# Changing a minibinder against a bacterial tetratricopeptide repeat protein

The target was a bacterial tetratricopeptide repeat protein.

Target sequence: MNERKTMYLSDINPELNSKINNIMCESRQAKTLQERIDGLMKAWDLIPKPATQFVTPTSGLCSEISGRFKELKDYSKALEWINIALEARKTVPDGSTFLWAGIIYYELGDMENAYKYFDLAYKELRYTPFSTEDKKYWQFYKQRKEELNPKKKAKK

Starting binder sequence: SAQEEYQHEVEFLEAIAKKVARIRRLAKDPSVPKSYARFRTGGTRGYLASVYNRFKREIAGKLPSSQAQELIDRYESLLQQLSDIKAEVKRRPN

Predicted complex (target, then binder):
Amino acid sequence: MNERKTMYLSDINPELNSKINNIMCESRQAKTLQERIDGLMKAWDLIPKPATQFVTPTSGLCSEISGRFKELKDYSKALEWINIALEARKTVPDGSTFLWAGIIYYELGDMENAYKYFDLAYKELRYTPFSTEDKKYWQFYKQRKEELNPKKKAKK
Amino acid sequence: SAQEEYQHEVEFLEAIAKKVARIRRLAKDPSVPKSYARFRTGGTRGYLASVYNRFKREIAGKLPSSQAQELIDRYESLLQQLSDIKAEVKRRPN
Repeated sequence: MNERKTMYLSDINPELNSKINNIMCESRQAKTLQERIDGLMKAWDLIPKPATQFVTPTSGLCSEISGRFKELKDYSKALEWINIALEARKTVPDGSTFLWAGIIYYELGDMENAYKYFDLAYKELRYTPFSTEDKKYWQFYKQRKEELNPKKKAKK
Repeated sequence: SAQEEYQHEVEFLEAIAKKVARIRRLAKDPSVPKSYARFRTGGTRGYLASVYNRFKREIAGKLPSSQAQELIDRYESLLQQLSDIKAEVKRRPN
């Protein structure tokens, strides 16, 4: 088994990469959530498999698909898609992707994984990625971080 | 509060400055593939530009003008540094 290399579809097939990006852009103009998901799935079908061999467009596309399932409150599917994005980014970790994973785990009630991914996001980008999201995520992270701080645990 | 937002922005800009320094080192390292250096530089610049646009739209007006201008200058300096690195990577031989 070969060591995994960092690969980008644009370096191998720039015309296909452009086609996929155009479909993703068109999907953002869709009038309904289902139409948007259908458009994103067309883009997914065009990515050579296994899609996780490519950092882009796979990571961004899968994060967008995950976001649509979160809007549907289908957190199980949202998690499936964000895990594909995380795998595609394994060699090039990203704080925004970590934040999104933390949010989905939070909504699933998996608070240990939620904290883990929020901490990865905070270590890379501090508060800023949290600032555009529901305040409950930052509040949860900050509270759990204080609970795990040895200085705070001794109070009482 | 305005002061909490200022502090959050300062911490973010410090984190990004460290990331930009790492990217500059990657860009100069001939053992790092040109396409990887280009991706890291472009991705960080795109993200920083997006955050900067949000800062201008939603945060700058809440701060004293001297603090807002300080942060604007720091955002623009980091964006310019990333543009310079991008140009440097483009000029690399294969």

Every structure and every effect on binding described here was computed, not measured in an experiment.

## Round 1: H8->I and R54->W

With H8->I and R54->W, the binder was far less likely to bind, by the model. Its H8, on helix 1, had rested against target Y127. Its R54, on helix 2, had touched target T132 and hydrogen-bonded to S131, including the backbone. The variant could not be placed reliably on the target. Tryptophan lacks arginine's flexible reach and may have lost those bonds, but either change could have been responsible.

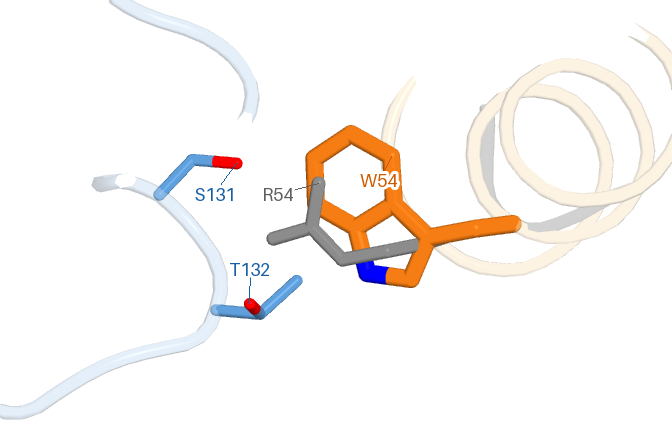
R54->W near target S131 and T132, overlaid on the earlier pose, with the old side chain gray, the new one orange and target residues blue. Only one of the repeated predictions is pictured each time, with dashes for its possible hydrogen bonds; the text goes by what most predictions agree on, which may be fewer bonds.

## Round 2: S35->M and F39->L

The helix 2 pair S35->M and F39->L came out far behind the starting design in the prediction. Binder S35 had hydrogen-bonded to target D11, while F39 had lain against target Y8, V55, T56 and V92. No dependable arrangement of the complex emerged. Methionine has no hydroxyl to offer D11, and leucine has no flat ring to set against Y8, so either loss might have mattered.

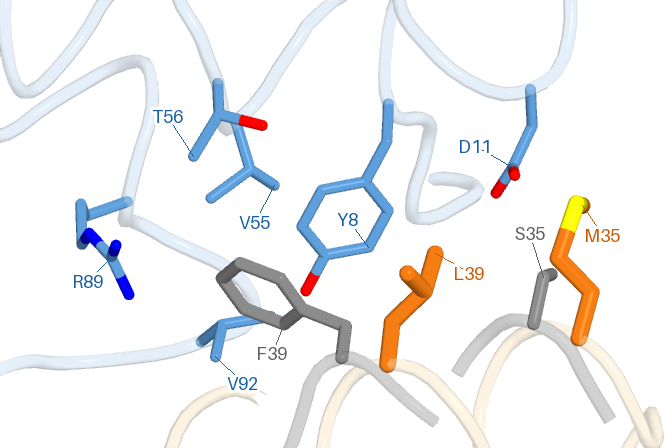
F39->L and S35->M with target Y8, D11, V55, T56, R89 and V92.

## Round 3: F12->M

F12->M alone made binding far less likely, by the model. Binder F12, on helix 1, had nestled against target L125 and T128, and without it the binder's position became uncertain. Methionine is also hydrophobic, which suggested that this patch needed the breadth and rigidity of a ring as well as a nonpolar surface.

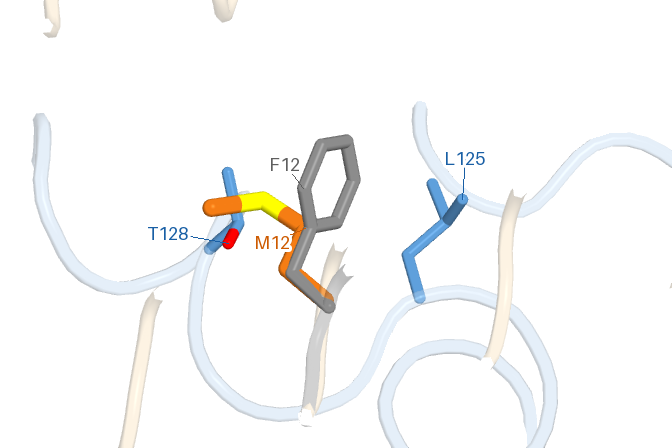
F12->M beside target L125 and T128, overlaid on the earlier pose.

## Round 4: Y36->K

The prediction put Y36->K far behind. Binder Y36, on helix 2, had leaned on target T6, a loop residue, whereas the lysine variant had no well-defined docking position. A flexible, charged chain was probably a poor substitute for a ring against this loop.

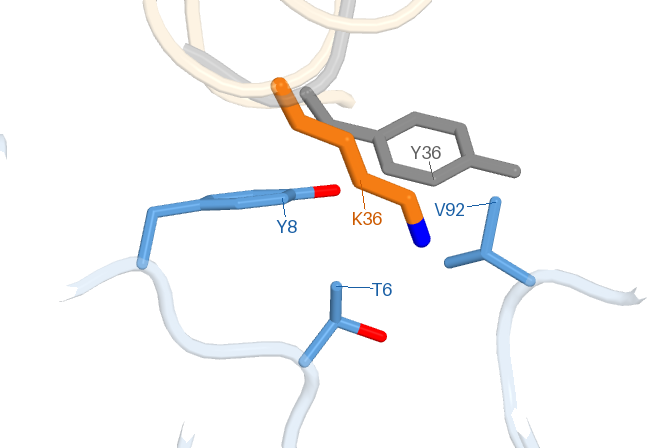
Y36->K near target T6, Y8 and V92, overlaid on the earlier pose.

## Round 5: R54->T

By the model, R54->T left the binder far less likely to bind. No reliable complex was found, and this time the change at binder position 54 stood alone. Threonine can form hydrogen bonds, but it was probably too short to reach target S131 and T132 as arginine had.

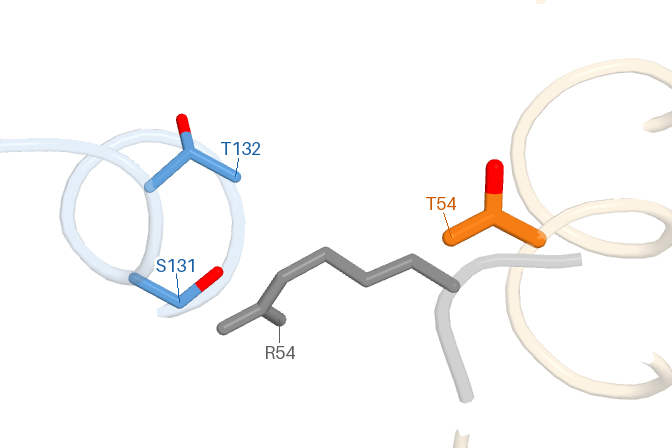
R54->T with target S131 and T132.

## Round 6: S50->M and Q69->K

Together, S50->M and Q69->K came out ahead in the prediction, and this variant replaced the start as the working design. Neither binder position, 50 on helix 2 or 69 on helix 3, touched the target consistently before or after. The contacts therefore did not explain the gain. Methionine favors a helix more than serine does, so an effect on the binder's own fold was possible, but neither change was tested alone.

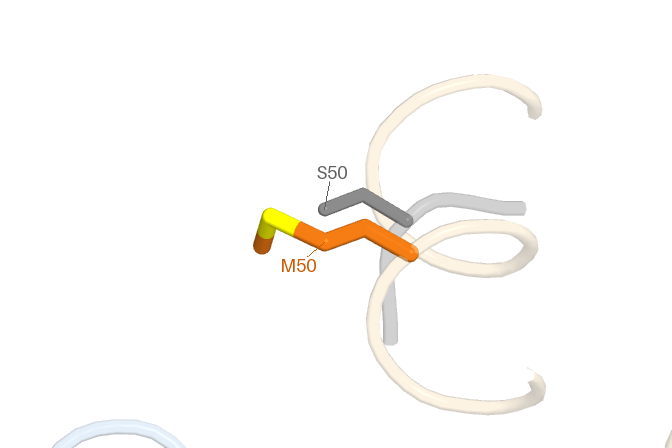
S50->M, with no target residue close enough to be drawn.

## Round 7: F12->A and R54->E

Combining F12->A with R54->E put the variant far behind the working design in the prediction, with no trustworthy placement. Alanine removed the binder ring that had covered target L125 and T128. Glutamate replaced the arginine bonded to target S131 with a shorter, oppositely charged group that normally cannot donate hydrogen bonds. Both positions had already proved sensitive to single changes, so both may have contributed.

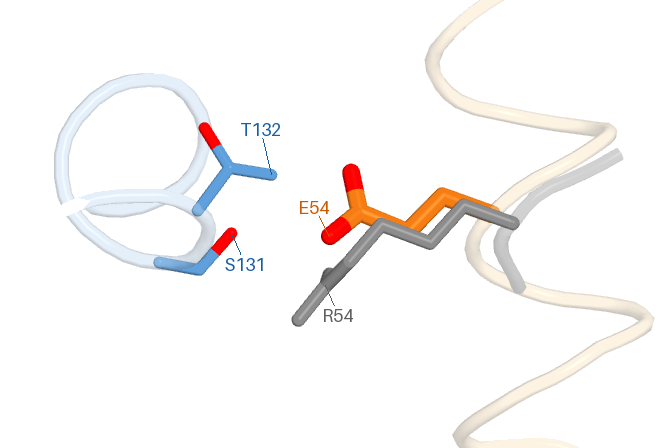
R54->E near target S131 and T132, overlaid on the earlier pose.

## Round 8: A15->F and F39->V

A binder carrying A15->F and F39->V was far less likely to bind, by the model. Its A15, on helix 1, had sat against target R126, and its F39 had contacted target Y8, V55, T56, R89 and V92. The new complex was too uncertain to yield contacts. Phenylalanine may have crowded position 15, or valine may have left a gap at 39.

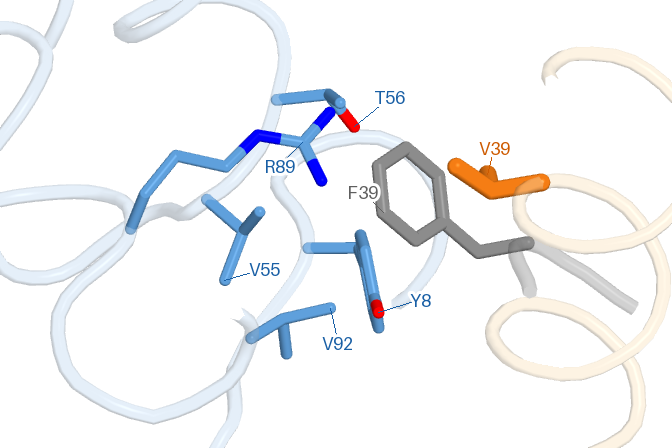
F39->V with target Y8, V55, T56, R89 and V92.

## Round 9: S31->E and Y36->H

S31->E with Y36->H made the binder more likely to bind, by the model, and both were carried into the working design. Binder position 31, in a loop, had no lasting target contact as either residue. H36 kept tyrosine's contacts with target T6 and V92, and also touched and hydrogen-bonded to Y8. Elsewhere, a salt bridge between binder R38 and target D11 disappeared.

Unlike lysine, histidine preserved a flat ring, which may have suited this surface. The gain could not be assigned to it, however, because E31 arrived at the same time.

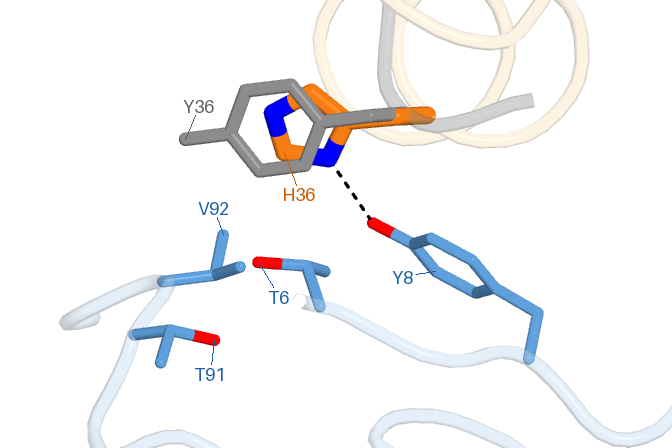
Y36->H with target T6, Y8, T91 and V92.

## Round 10: F39->H

In the prediction, F39->H came out ahead and joined the working design. Of phenylalanine's contacts with target Y8, V55, T56, R89 and V92, histidine kept only Y8, but it added a hydrogen bond to target D11. Binder R38 regained its salt bridge to D11, while binder H36 lost its hydrogen bond to Y8.

The polar interactions around D11 apparently outweighed the lost packing. Histidine could supply both a ring for Y8 and a hydrogen-bond donor for the aspartate.

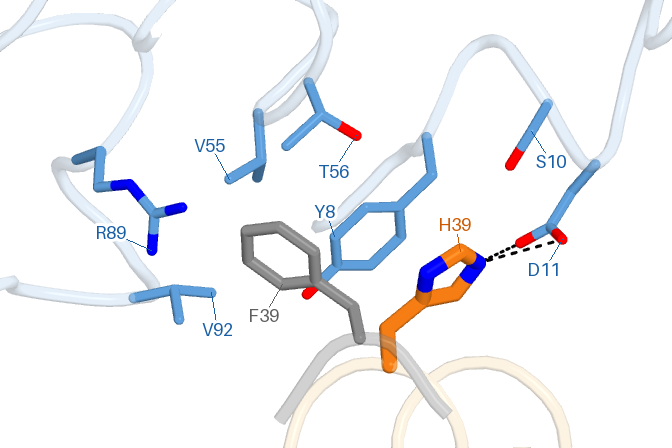
F39->H with target Y8, S10, D11, V55, T56, R89 and V92.

## Round 11: E11->I

With E11->I, the binder became far less likely to bind, by the model. Binder E11, on helix 1, had lain along target R126, and the variant had no convincing bound position. Although that contact was not a salt bridge, a long acidic side chain plausibly suited the arginine better than a branched hydrophobic one.

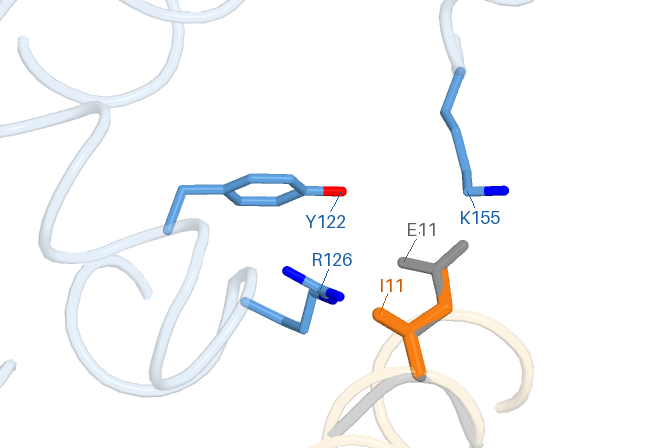
E11->I near target Y122, R126 and K155, overlaid on the earlier pose.

## Round 12: H39->I

H39->I came out far behind in the prediction. Isoleucine still touched target Y8 but could not hydrogen-bond to target D11, and binder R38 lost its salt bridge there too. A new hydrogen bond from binder E11 to target Y122 did not compensate. Like the leucine and valine tried earlier in pairs, isoleucine offered neither a ring nor a polar group, which may explain the result.

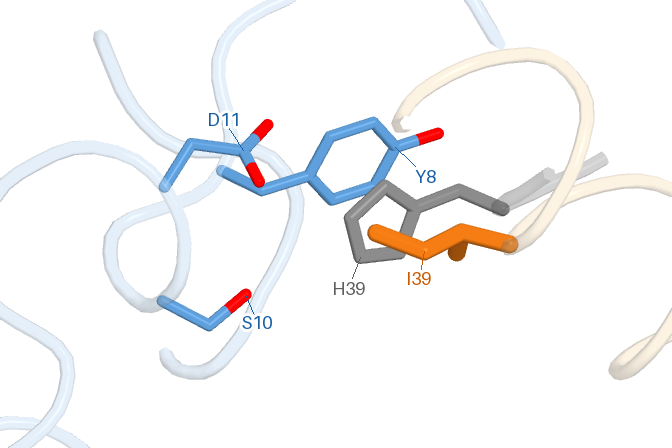
H39->I with target Y8, S10 and D11.

## Round 13: A15->R

The model rated A15->R far less likely to bind and could not settle on a position for the variant. Binder A15 had only grazed target E124 and R126. Arginine might have paired with E124, but it also brought bulk and positive charge close to R126. Together with the earlier phenylalanine variant, this suggested limited room.

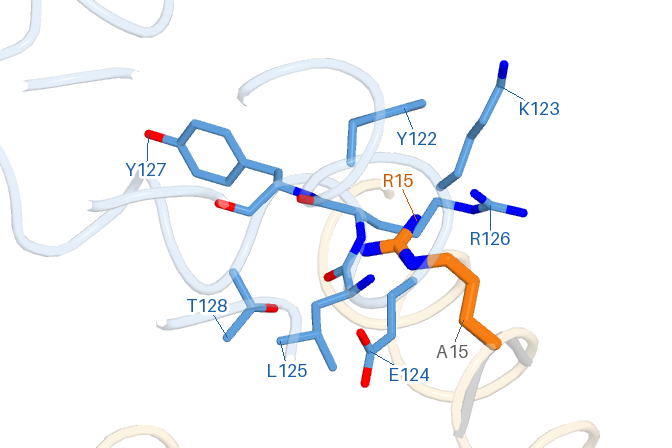
A15->R near target E124, L125 and R126, overlaid on the earlier pose.

## Round 14: E11->D and F12->S

E11->D and F12->S together fell far behind in the prediction. Binder D11 still touched target R126. Binder S12 hydrogen-bonded to target T128 but gave up phenylalanine's packing against L125 and T128. Binder R54 gained contact with target S131, including a bond to its backbone. Losing the ring was a plausible cause, consistent with the other changes at 12, though the shorter acid at 11 may also have cost something.

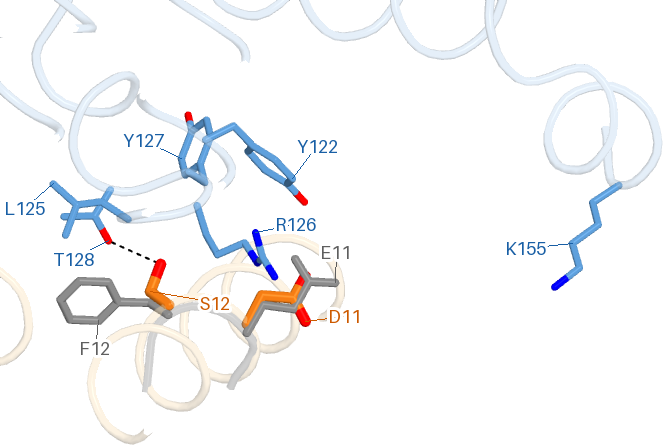
F12->S and E11->D with target Y122, L125, R126, Y127 and T128.

## Round 15: E4->I and Y47->H

The variant with E4->I and Y47->H came out behind in the prediction, though by less than the earlier setbacks. Binder position 4, on helix 1, stayed out of regular contact with the target. On helix 2, H47 touched target L125 just as Y47 had. The contacts gave no clear explanation, though a smaller, more polar ring may have covered the leucine less well.

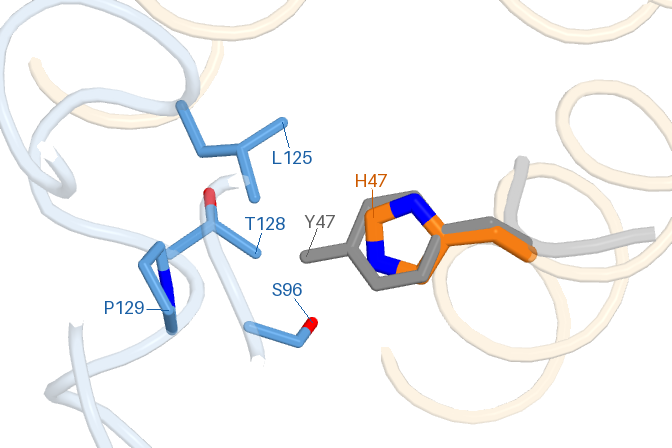
Y47->H with target S96, L125, T128 and P129.

## The final design

The best design was the one from round 10, carrying S31->E, Y36->H, F39->H, S50->M and Q69->K. It came out far ahead of the start in the prediction, with a confidently modelled interface.

Final binder sequence: SAQEEYQHEVEFLEAIAKKVARIRRLAKDPEVPKSHARHRTGGTRGYLAMVYNRFKREIAGKLPSSQAKELIDRYESLLQQLSDIKAEVKRRPN

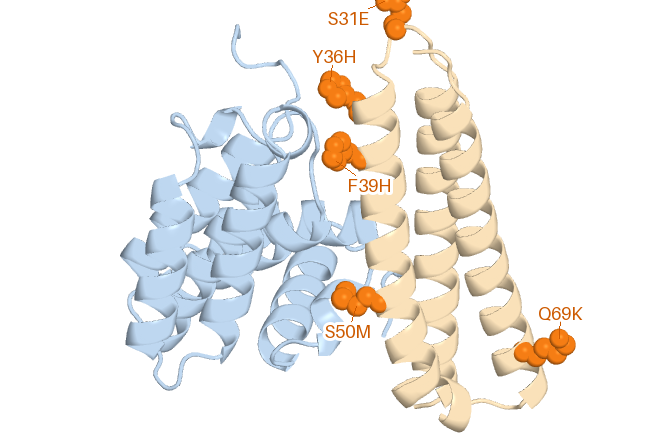
The final complex, with the target pale blue, the binder pale orange and side chains that differ from the start as orange spheres.

## What this target wanted from a binder

Along the target stretch from E124 to T132, the predictions favored the original binder residues: the ring of F12 against L125 and T128, the long acidic E11 beside R126, and R54 reaching S131 and T132. Binder H8 against target Y127, Y47 against L125, V51 against T128 and the K19 salt bridge to E124 completed this patch, though none was tested alone.

Around target D11, the predictions favored hydrogen-bond donors and positive charge, supplied by binder S35, R38 and H39. Rings fared best at binder positions 36 and 39, against target T6 and Y8, while binder R40 touched target V92.

The predictions argued against bulk at binder position 15, lysine at 36, aliphatic residues at 39, isoleucine at 11, and every replacement tried for F12 or R54.